# A nanobody against a Micromonospora sigma-70 region 2 protein

The starting design was a nanobody (VHH) modelled against the helices of an RNA polymerase sigma-70 region 2 domain-containing protein from Micromonospora. All structures and outcomes here were computed, with nothing measured in an assay.

Target sequence: MPVSPVYVVPGPESANDLVKRVADRDRAAFGRLYRRLVRVVFIQVCEIVGRPSVAVAVTRAVFVEVWQLAPRCAVGQVDGLAWVAAIADRRAAERLREIDGPPRPSAPDTTSSSVAN

Starting design: DVQLVESGGGLVQPGGSLRLSCAASGDIYSILRMGWYRQAPGKQRELVATIFSSGFIRYADSVKGRFTISRDNAKNTVYLQMNSLRPEDTAVYYCNAWMIVRSGDVDEYWGQGTLVTVSS

Numbering runs sequentially along each chain, without an antibody scheme. The binder's CDR2 laid Phe52, Phe56 and Arg58 along the target helix from Val40 to Ile48. In CDR1, Arg33 formed a salt bridge with target Glu47, while Trp98 of CDR3 covered target Arg39, Val40 and Ile43. Each variant was made from the running best, initially this design.

## CDR2 and the helix bearing target Glu47

The first variant was p.Arg33Tyr + p.Ser54Arg + p.Phe56Ala. Arg33 had paired with target Glu47, Ser54 had touched target Ala85, and Phe56 had covered target Ile48 and Asp89. It ranked worse and had no reliable pose, plausibly because a salt bridge and an aromatic contact went together.

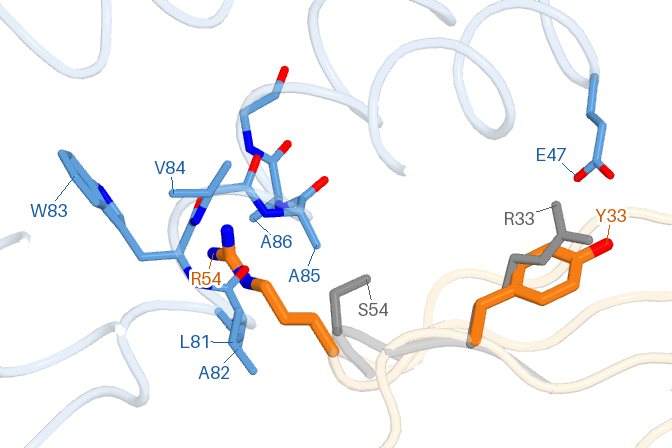
Edits p.Ser54Arg + p.Arg33Tyr on the earlier pose, with old side chains gray, new ones orange and target residues, including Glu47 and Ala85, blue. Throughout, dashed lines are the polar contacts of just the one model drawn; the description keeps to bonds found in a majority of the models.

In p.Phe52Asp + p.Phe56Arg + p.Trp98Gln + p.Gly104Gln, polar residues replaced three rings lying along target Arg39 to Ile48 and a glycine grazing target Pro12 and Arg36. The predicted effect was negative. No pose was dependable, and the helix's nonpolar side chains had probably lost too much cover.

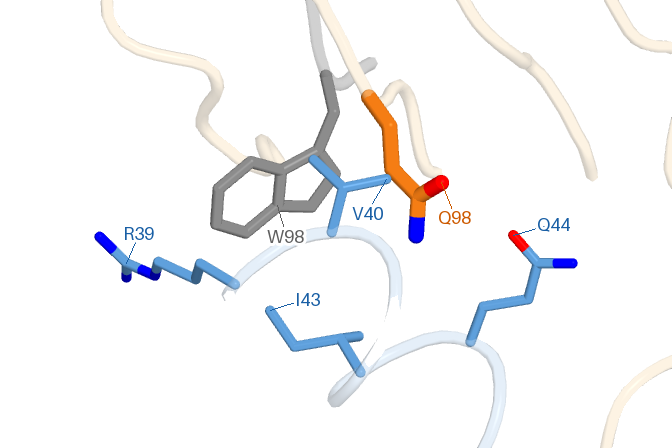
Edit p.Trp98Gln beside target Arg39, Val40, Ile43 and Gln44.

Next, p.Phe52Leu + p.Ser53Lys + p.Arg102Leu changed the ring against target Val40 and Gln44 and two residues that brushed target Leu81 and Pro12, respectively. It scored below the start. Its placement was uncertain, leaving the cause unclear.

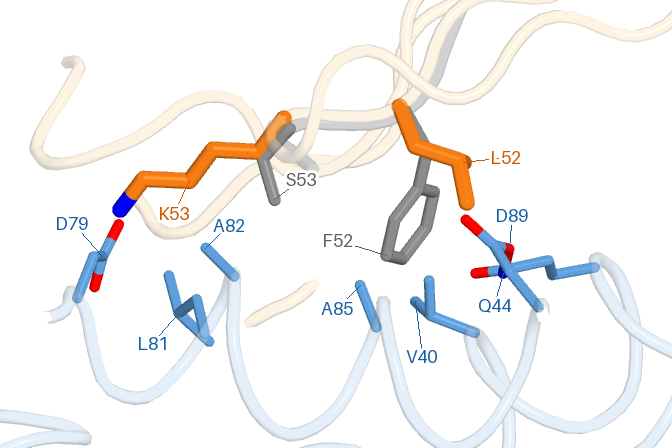
Edits p.Phe52Leu + p.Ser53Lys on the earlier pose, near target Val40, Gln44 and Leu81.

Variant p.Phe52Tyr + p.Ser53Met + p.Val101Leu altered the same two CDR2 residues and a valine that skimmed target Pro12. It ranked better and became the running best. In a shifted pose, Tyr52 hydrogen-bonded to target Glu47 and lay against Gln44, Ile48 and Asp89. Met53 met target Ala82, its backbone and that of Ser54 bonded to target Asp89, and binder Tyr29 moved from target Pro12 to Asp79. Leu101 made no lasting contact, so the CDR2 edits probably mattered most.

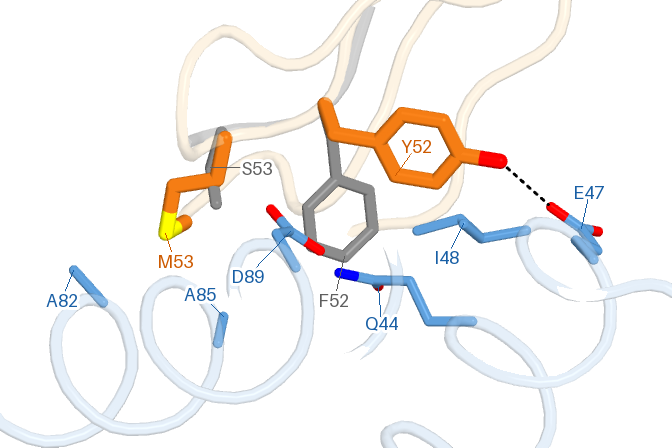
Edits p.Phe52Tyr + p.Ser53Met near target Glu47, Ala82 and Asp89, with the old binder overlaid on the new pose.

## CDR1, CDR2 and the target surface from Asp79 to Ala93

Before p.Tyr29Leu + p.Tyr52His + p.Phe56Lys, the tyrosines had bonded to target Asp79 and Glu47, and Phe56 had rested on target Ile48 and Ala93. The result was a predicted loss. In a different pose, His52 kept the bond to target Glu47, but Leu29 moved to target Pro12 and Lys56 to target Asp89. Keeping that bond apparently could not offset the lost aromatic packing.

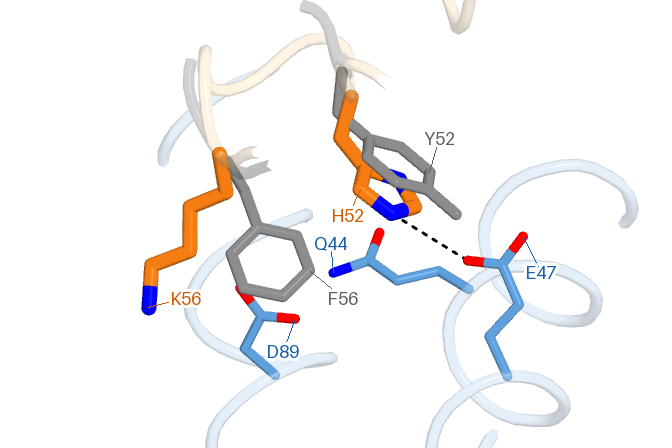
Edits p.Tyr52His + p.Phe56Lys near target Gln44, Glu47 and Asp89, with the old binder overlaid.

Variant p.Tyr29His + p.Arg33His + p.Tyr52Thr + p.Phe56Glu replaced those three rings and the arginine paired with target Glu47. It ranked far worse, without a trustworthy pose. Two partners of Glu47 were gone, and Glu56 may have been repelled by this acidic part of the target.

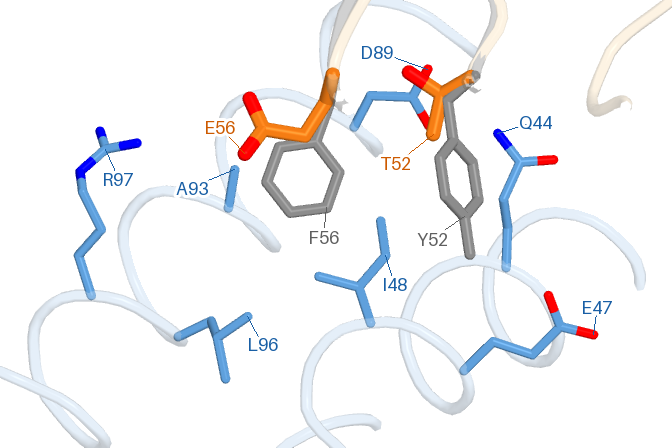
Edits p.Tyr52Thr + p.Phe56Glu on the earlier pose, near target Glu47, Ile48 and Asp89.

In p.Ser30Gly + p.Tyr52Phe + p.Met53Asn, Ser30 had no regular partner, whereas Tyr52 had bonded to target Glu47 and Met53 had touched target Ala82. A large predicted loss followed. The pose was unresolved, though losing both the tyrosine hydroxyl and the methionine packing was a likely cause.

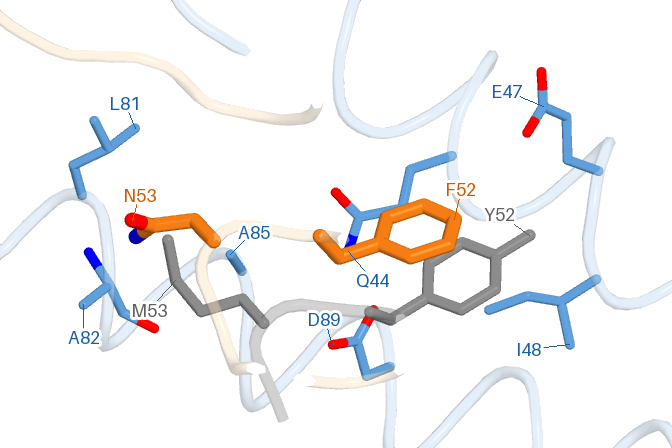
Edits p.Tyr52Phe + p.Met53Asn beside target Glu47, Ala82 and Asp89.

That pair recurred in p.Tyr52Phe + p.Met53Asn + p.Phe56Tyr + p.Met99Leu, alongside edits to the ring on target Ile48 and Ala93 and to Met99, which had no stable contact. This variant scored below the running best. Again no pose was reliable, casting suspicion on the shared edits.

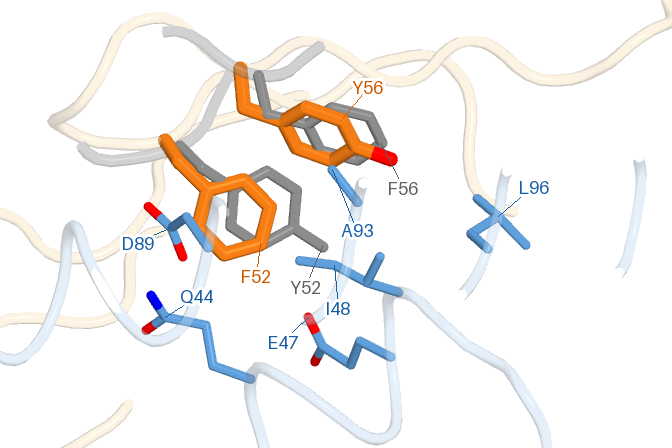
Edits p.Tyr52Phe + p.Phe56Tyr on the earlier pose, near target Glu47, Ile48 and Ala93.

Variant p.Tyr29Ser + p.Phe56Tyr removed the ring against target Asp79 and Leu81 and added a hydroxyl to the one against target Ile48 and Ala93. It was expected to be a stronger binder and was carried forward. Ser29 still bonded to target Asp79, and Tyr56 kept its ring contacts. As the pose shifted, binder Leu32 reached target Leu81, and binder Trp98 reached target Tyr7 and Gln44, though some contacts elsewhere lapsed. This reseating may have helped, but neither edit was tested alone.

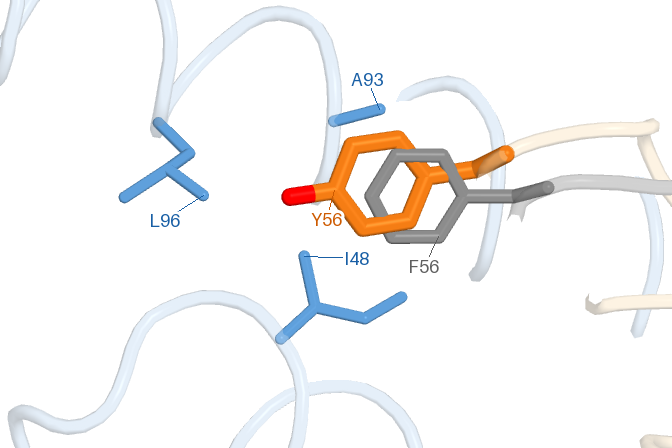
Edit p.Phe56Tyr beside target Ile48, Ala93 and Leu96.

With p.Ser30Tyr + p.Leu32Lys + p.Tyr52Glu, the outgoing residues had grazed target Ala82, covered target Leu81 and bonded to target Glu47, respectively. The predicted effect was strongly negative. No convincing pose emerged; lysine beside a leucine and glutamate between two acids were probably poor matches.

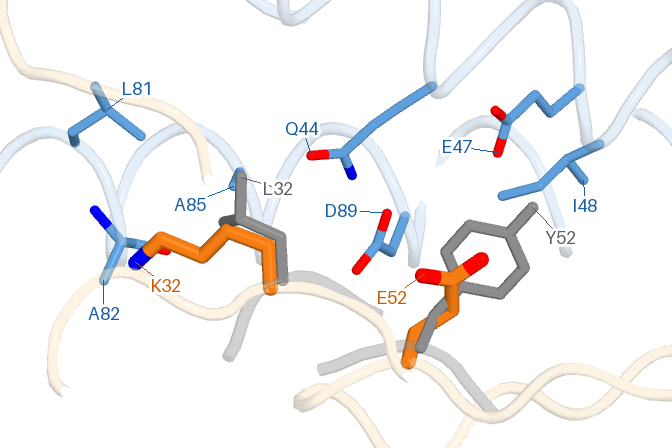
Edits p.Tyr52Glu + p.Leu32Lys on the earlier pose, near target Glu47, Leu81 and Asp89.

Variant p.Met53Trp + p.Tyr56Asp + p.Arg58Phe replaced the methionine on target Ala82, the ring on target Ile48 and Ala93, and the arginine bonded to target Glu47's backbone. It scored far below the running best. In a different pose, Trp53 nestled among target Leu37, Val40, Leu81, Val84 and Ala85, but Asp56 approached the like-charged target Asp89 and Phe58 scarcely reached target Glu47. Those costs seemingly outweighed the new packing.

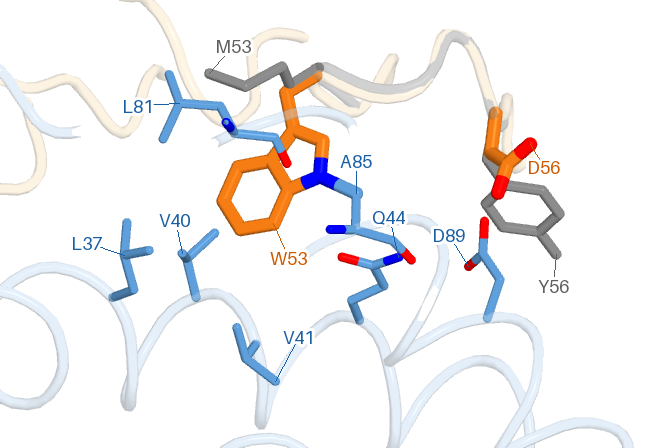
Edits p.Met53Trp + p.Tyr56Asp near target Val40, Leu81 and Asp89, with the old binder overlaid.

## CDR3 and its neighbours around target Val40 and Leu81

Before p.Ser30Asn + p.Arg102Pro + p.Val106Met + p.Glu108Asp, Val106 had touched target Val8 and Leu81, Ser30 and Glu108 had brushed target Ala82 and Tyr7, and Arg102 had no consistent partner. A predicted gain made this the running best. The pose shifted, putting Met106 across target Arg39, Val40 and Ile43 and Asn30 against target Leu81. The Pro102 backbone bonded to target Arg36, Asp108 had no lasting contact, and binder Ser29 released target Asp79. Methionine's reach and proline's stiffness may both have helped seat CDR3.

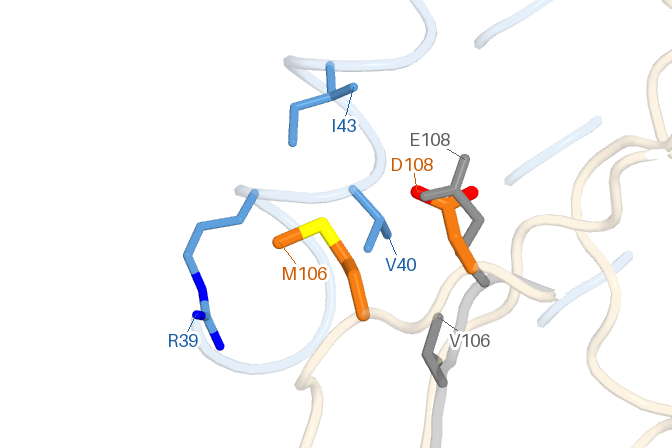
Edits p.Val106Met + p.Glu108Asp with target Arg39, Val40 and Ile43, and the old binder overlaid.

Variant p.Ser54Asn + p.Gly104Leu enlarged two small residues. Ser54 had touched target Ala86 and bonded to Asp89, while Gly104 had skimmed target Arg36, Arg39 and Val40. It ranked far worse. Its placement was uncertain, and crowding at either site was possible.

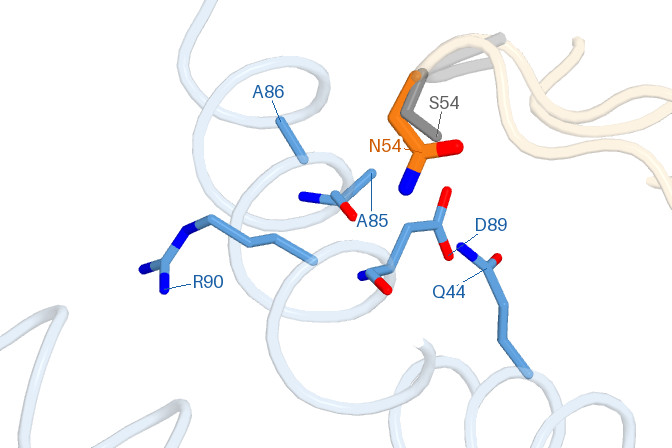
Edit p.Ser54Asn on the earlier pose, near target Ala86 and Asp89.

In p.Asn30Lys + p.Pro102Arg, the old residues had met target Leu81 and Arg36, respectively. The variant was expected to be a weaker binder. Lys30 gained a salt bridge to target Asp79 and Arg102 kept the backbone bond, but binder Leu32 left target Val40 and Leu81. Lost packing or a looser CDR3 may have outweighed the new charge pair.

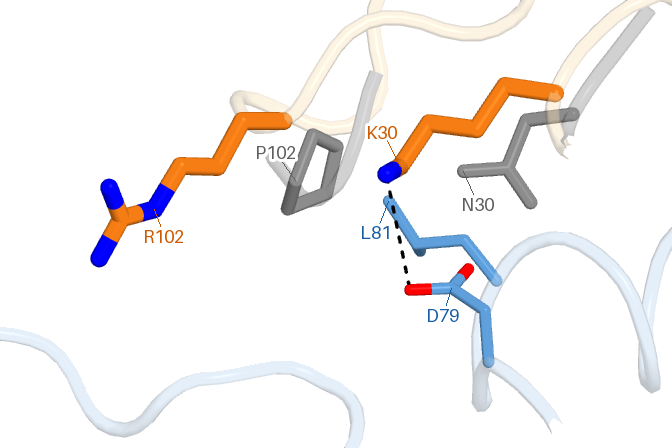
Edits p.Asn30Lys + p.Pro102Arg with target Asp79 and Leu81, and the old binder overlaid.

Variant p.Ser54Glu + p.Ile100Glu put acids in place of the serine bonded to target Asp89 and the isoleucine on target Val40 and Leu81. The predicted loss was large. The binder sat differently, with Glu100 paired to target Arg36 and Glu54 close to the like charge of target Asp79. Neither original site, one acidic and one nonpolar, seemed suited to glutamate.

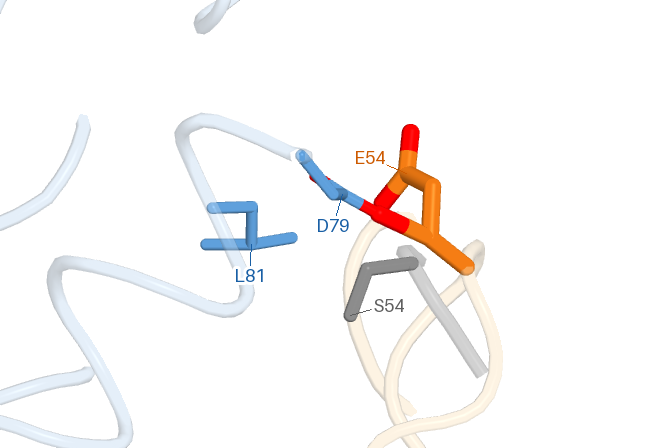
Edit p.Ser54Glu near target Asp79 and Leu81, with the old binder overlaid.

## The aromatic contacts around target Ile48

Before p.Tyr52Phe + p.Met53Ser + p.Pro102Arg, Tyr52 had bonded to target Glu47, Met53 had covered target Leu81 and Ala82, and Pro102 had bonded to target Arg36. The variant scored far below the running best. Phe52 slid onto target Val40, Ile43 and Gln44, Ser53 only grazed target Val40, and Arg102 had no steady partner. Weakened CDR2 anchoring may have let the other loops slip too.

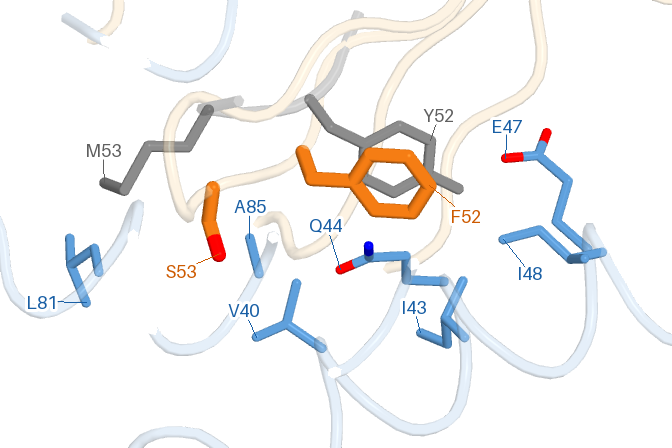
Edits p.Tyr52Phe + p.Met53Ser beside target Val40, Gln44 and Glu47.

Variant p.Ile28Phe + p.Tyr52Phe + p.Met53Asn changed those same CDR2 contacts plus Ile28, which had no regular partner. The predicted effect was strongly negative. Phe28 found no partner either. In a shifted pose, Phe52 touched target Glu47 and Ile48 without the hydrogen bond, and Asn53 made a backbone bond to target Asp89 but lacked methionine's packing. This again implicated the CDR2 pair, without separating its members.

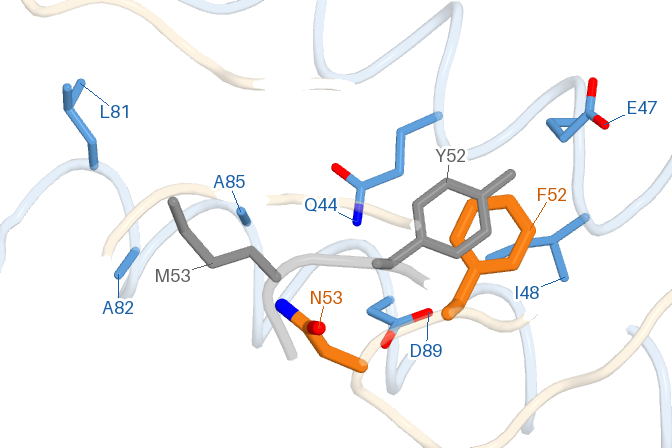
Edits p.Tyr52Phe + p.Met53Asn beside target Glu47, Ile48 and Asp89.

In p.Leu32Lys + p.Tyr56Leu + p.Ile100Tyr, both old aliphatic residues had covered target Val40 and Leu81, and Tyr56 had spanned target Ile48, Asp89 and Ala93. A much weaker binder was predicted. No pose was dependable; charge and extra bulk may have disrupted the nonpolar patch.

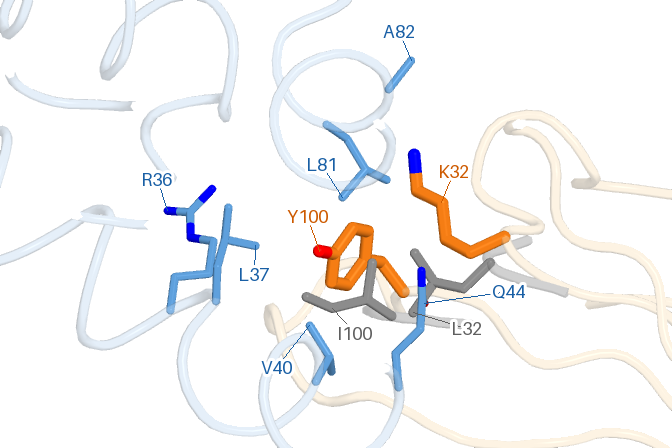
Edits p.Ile100Tyr + p.Leu32Lys on the earlier pose, near target Val40 and Leu81.

Variant p.Tyr56Gln + p.Arg58Tyr replaced two residues resting on target Ile48, the arginine also bonded to target Glu47's backbone. It ranked far worse and could not be placed reliably. Losing the ring and a positive hydrogen-bond donor near target acids was a plausible cause.

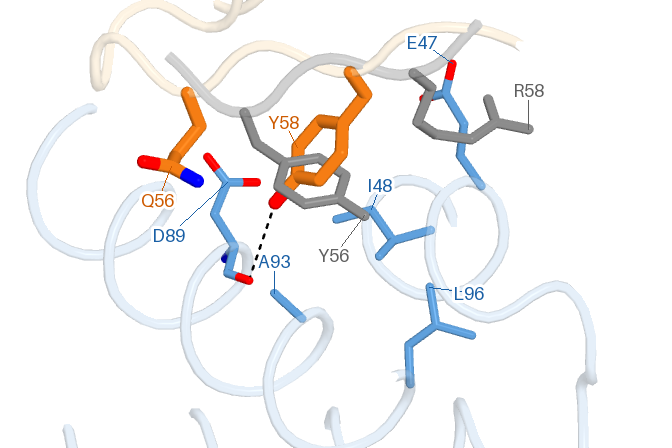
Edits p.Arg58Tyr + p.Tyr56Gln beside target Glu47, Ile48 and Ala93.

## The whole interface

The overall best design carried p.Tyr29Ser + p.Ser30Asn + p.Phe52Tyr + p.Ser53Met + p.Phe56Tyr + p.Val101Leu + p.Arg102Pro + p.Val106Met + p.Glu108Asp. It ranked far better than the start, with a confidently predicted interface.

Final design: DVQLVESGGGLVQPGGSLRLSCAASGDISNILRMGWYRQAPGKQRELVATIYMSGYIRYADSVKGRFTISRDNAKNTVYLQMNSLRPEDTAVYYCNAWMILPSGDMDDYWGQGTLVTVSS

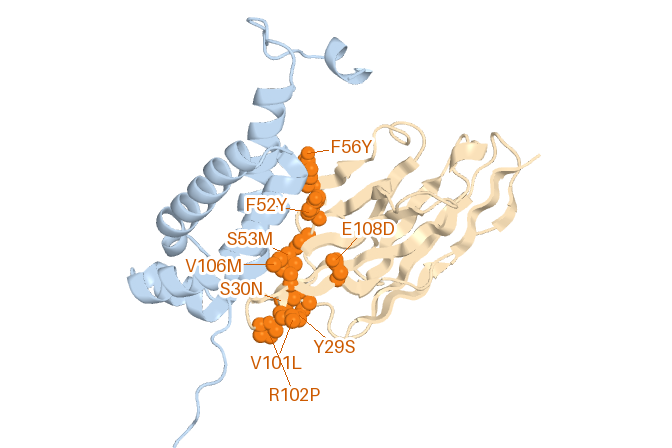
The final complex, with the target pale blue, the binder pale orange and side chains that differ from the start as orange spheres.

Because edits always came in groups, preferences at single positions remained inferences. Around target Glu47 and Ile48, the predictions favored hydrogen-bond donors and aromatic rings, supplied by binder Arg33, Tyr52, Tyr56 and Arg58, with a small Ser54 beside target Ala86 and Asp89. Over target Val40, Ile43, Leu81 and Ala82, they favored the nonpolar side chains of binder Leu32, Met53, Trp98, Ile100 and Met106. At the edge, the binder's Pro102 backbone bonded to target Arg36, and its Asp105 formed a salt bridge with target Arg39.

The predictions disfavored variants that put acids at binder positions 52, 54 or 56, put charges at 32 or 100, or gave up Tyr52 and Met53 together. They also favored keeping the existing nonpolar packing over trading it for a new salt bridge.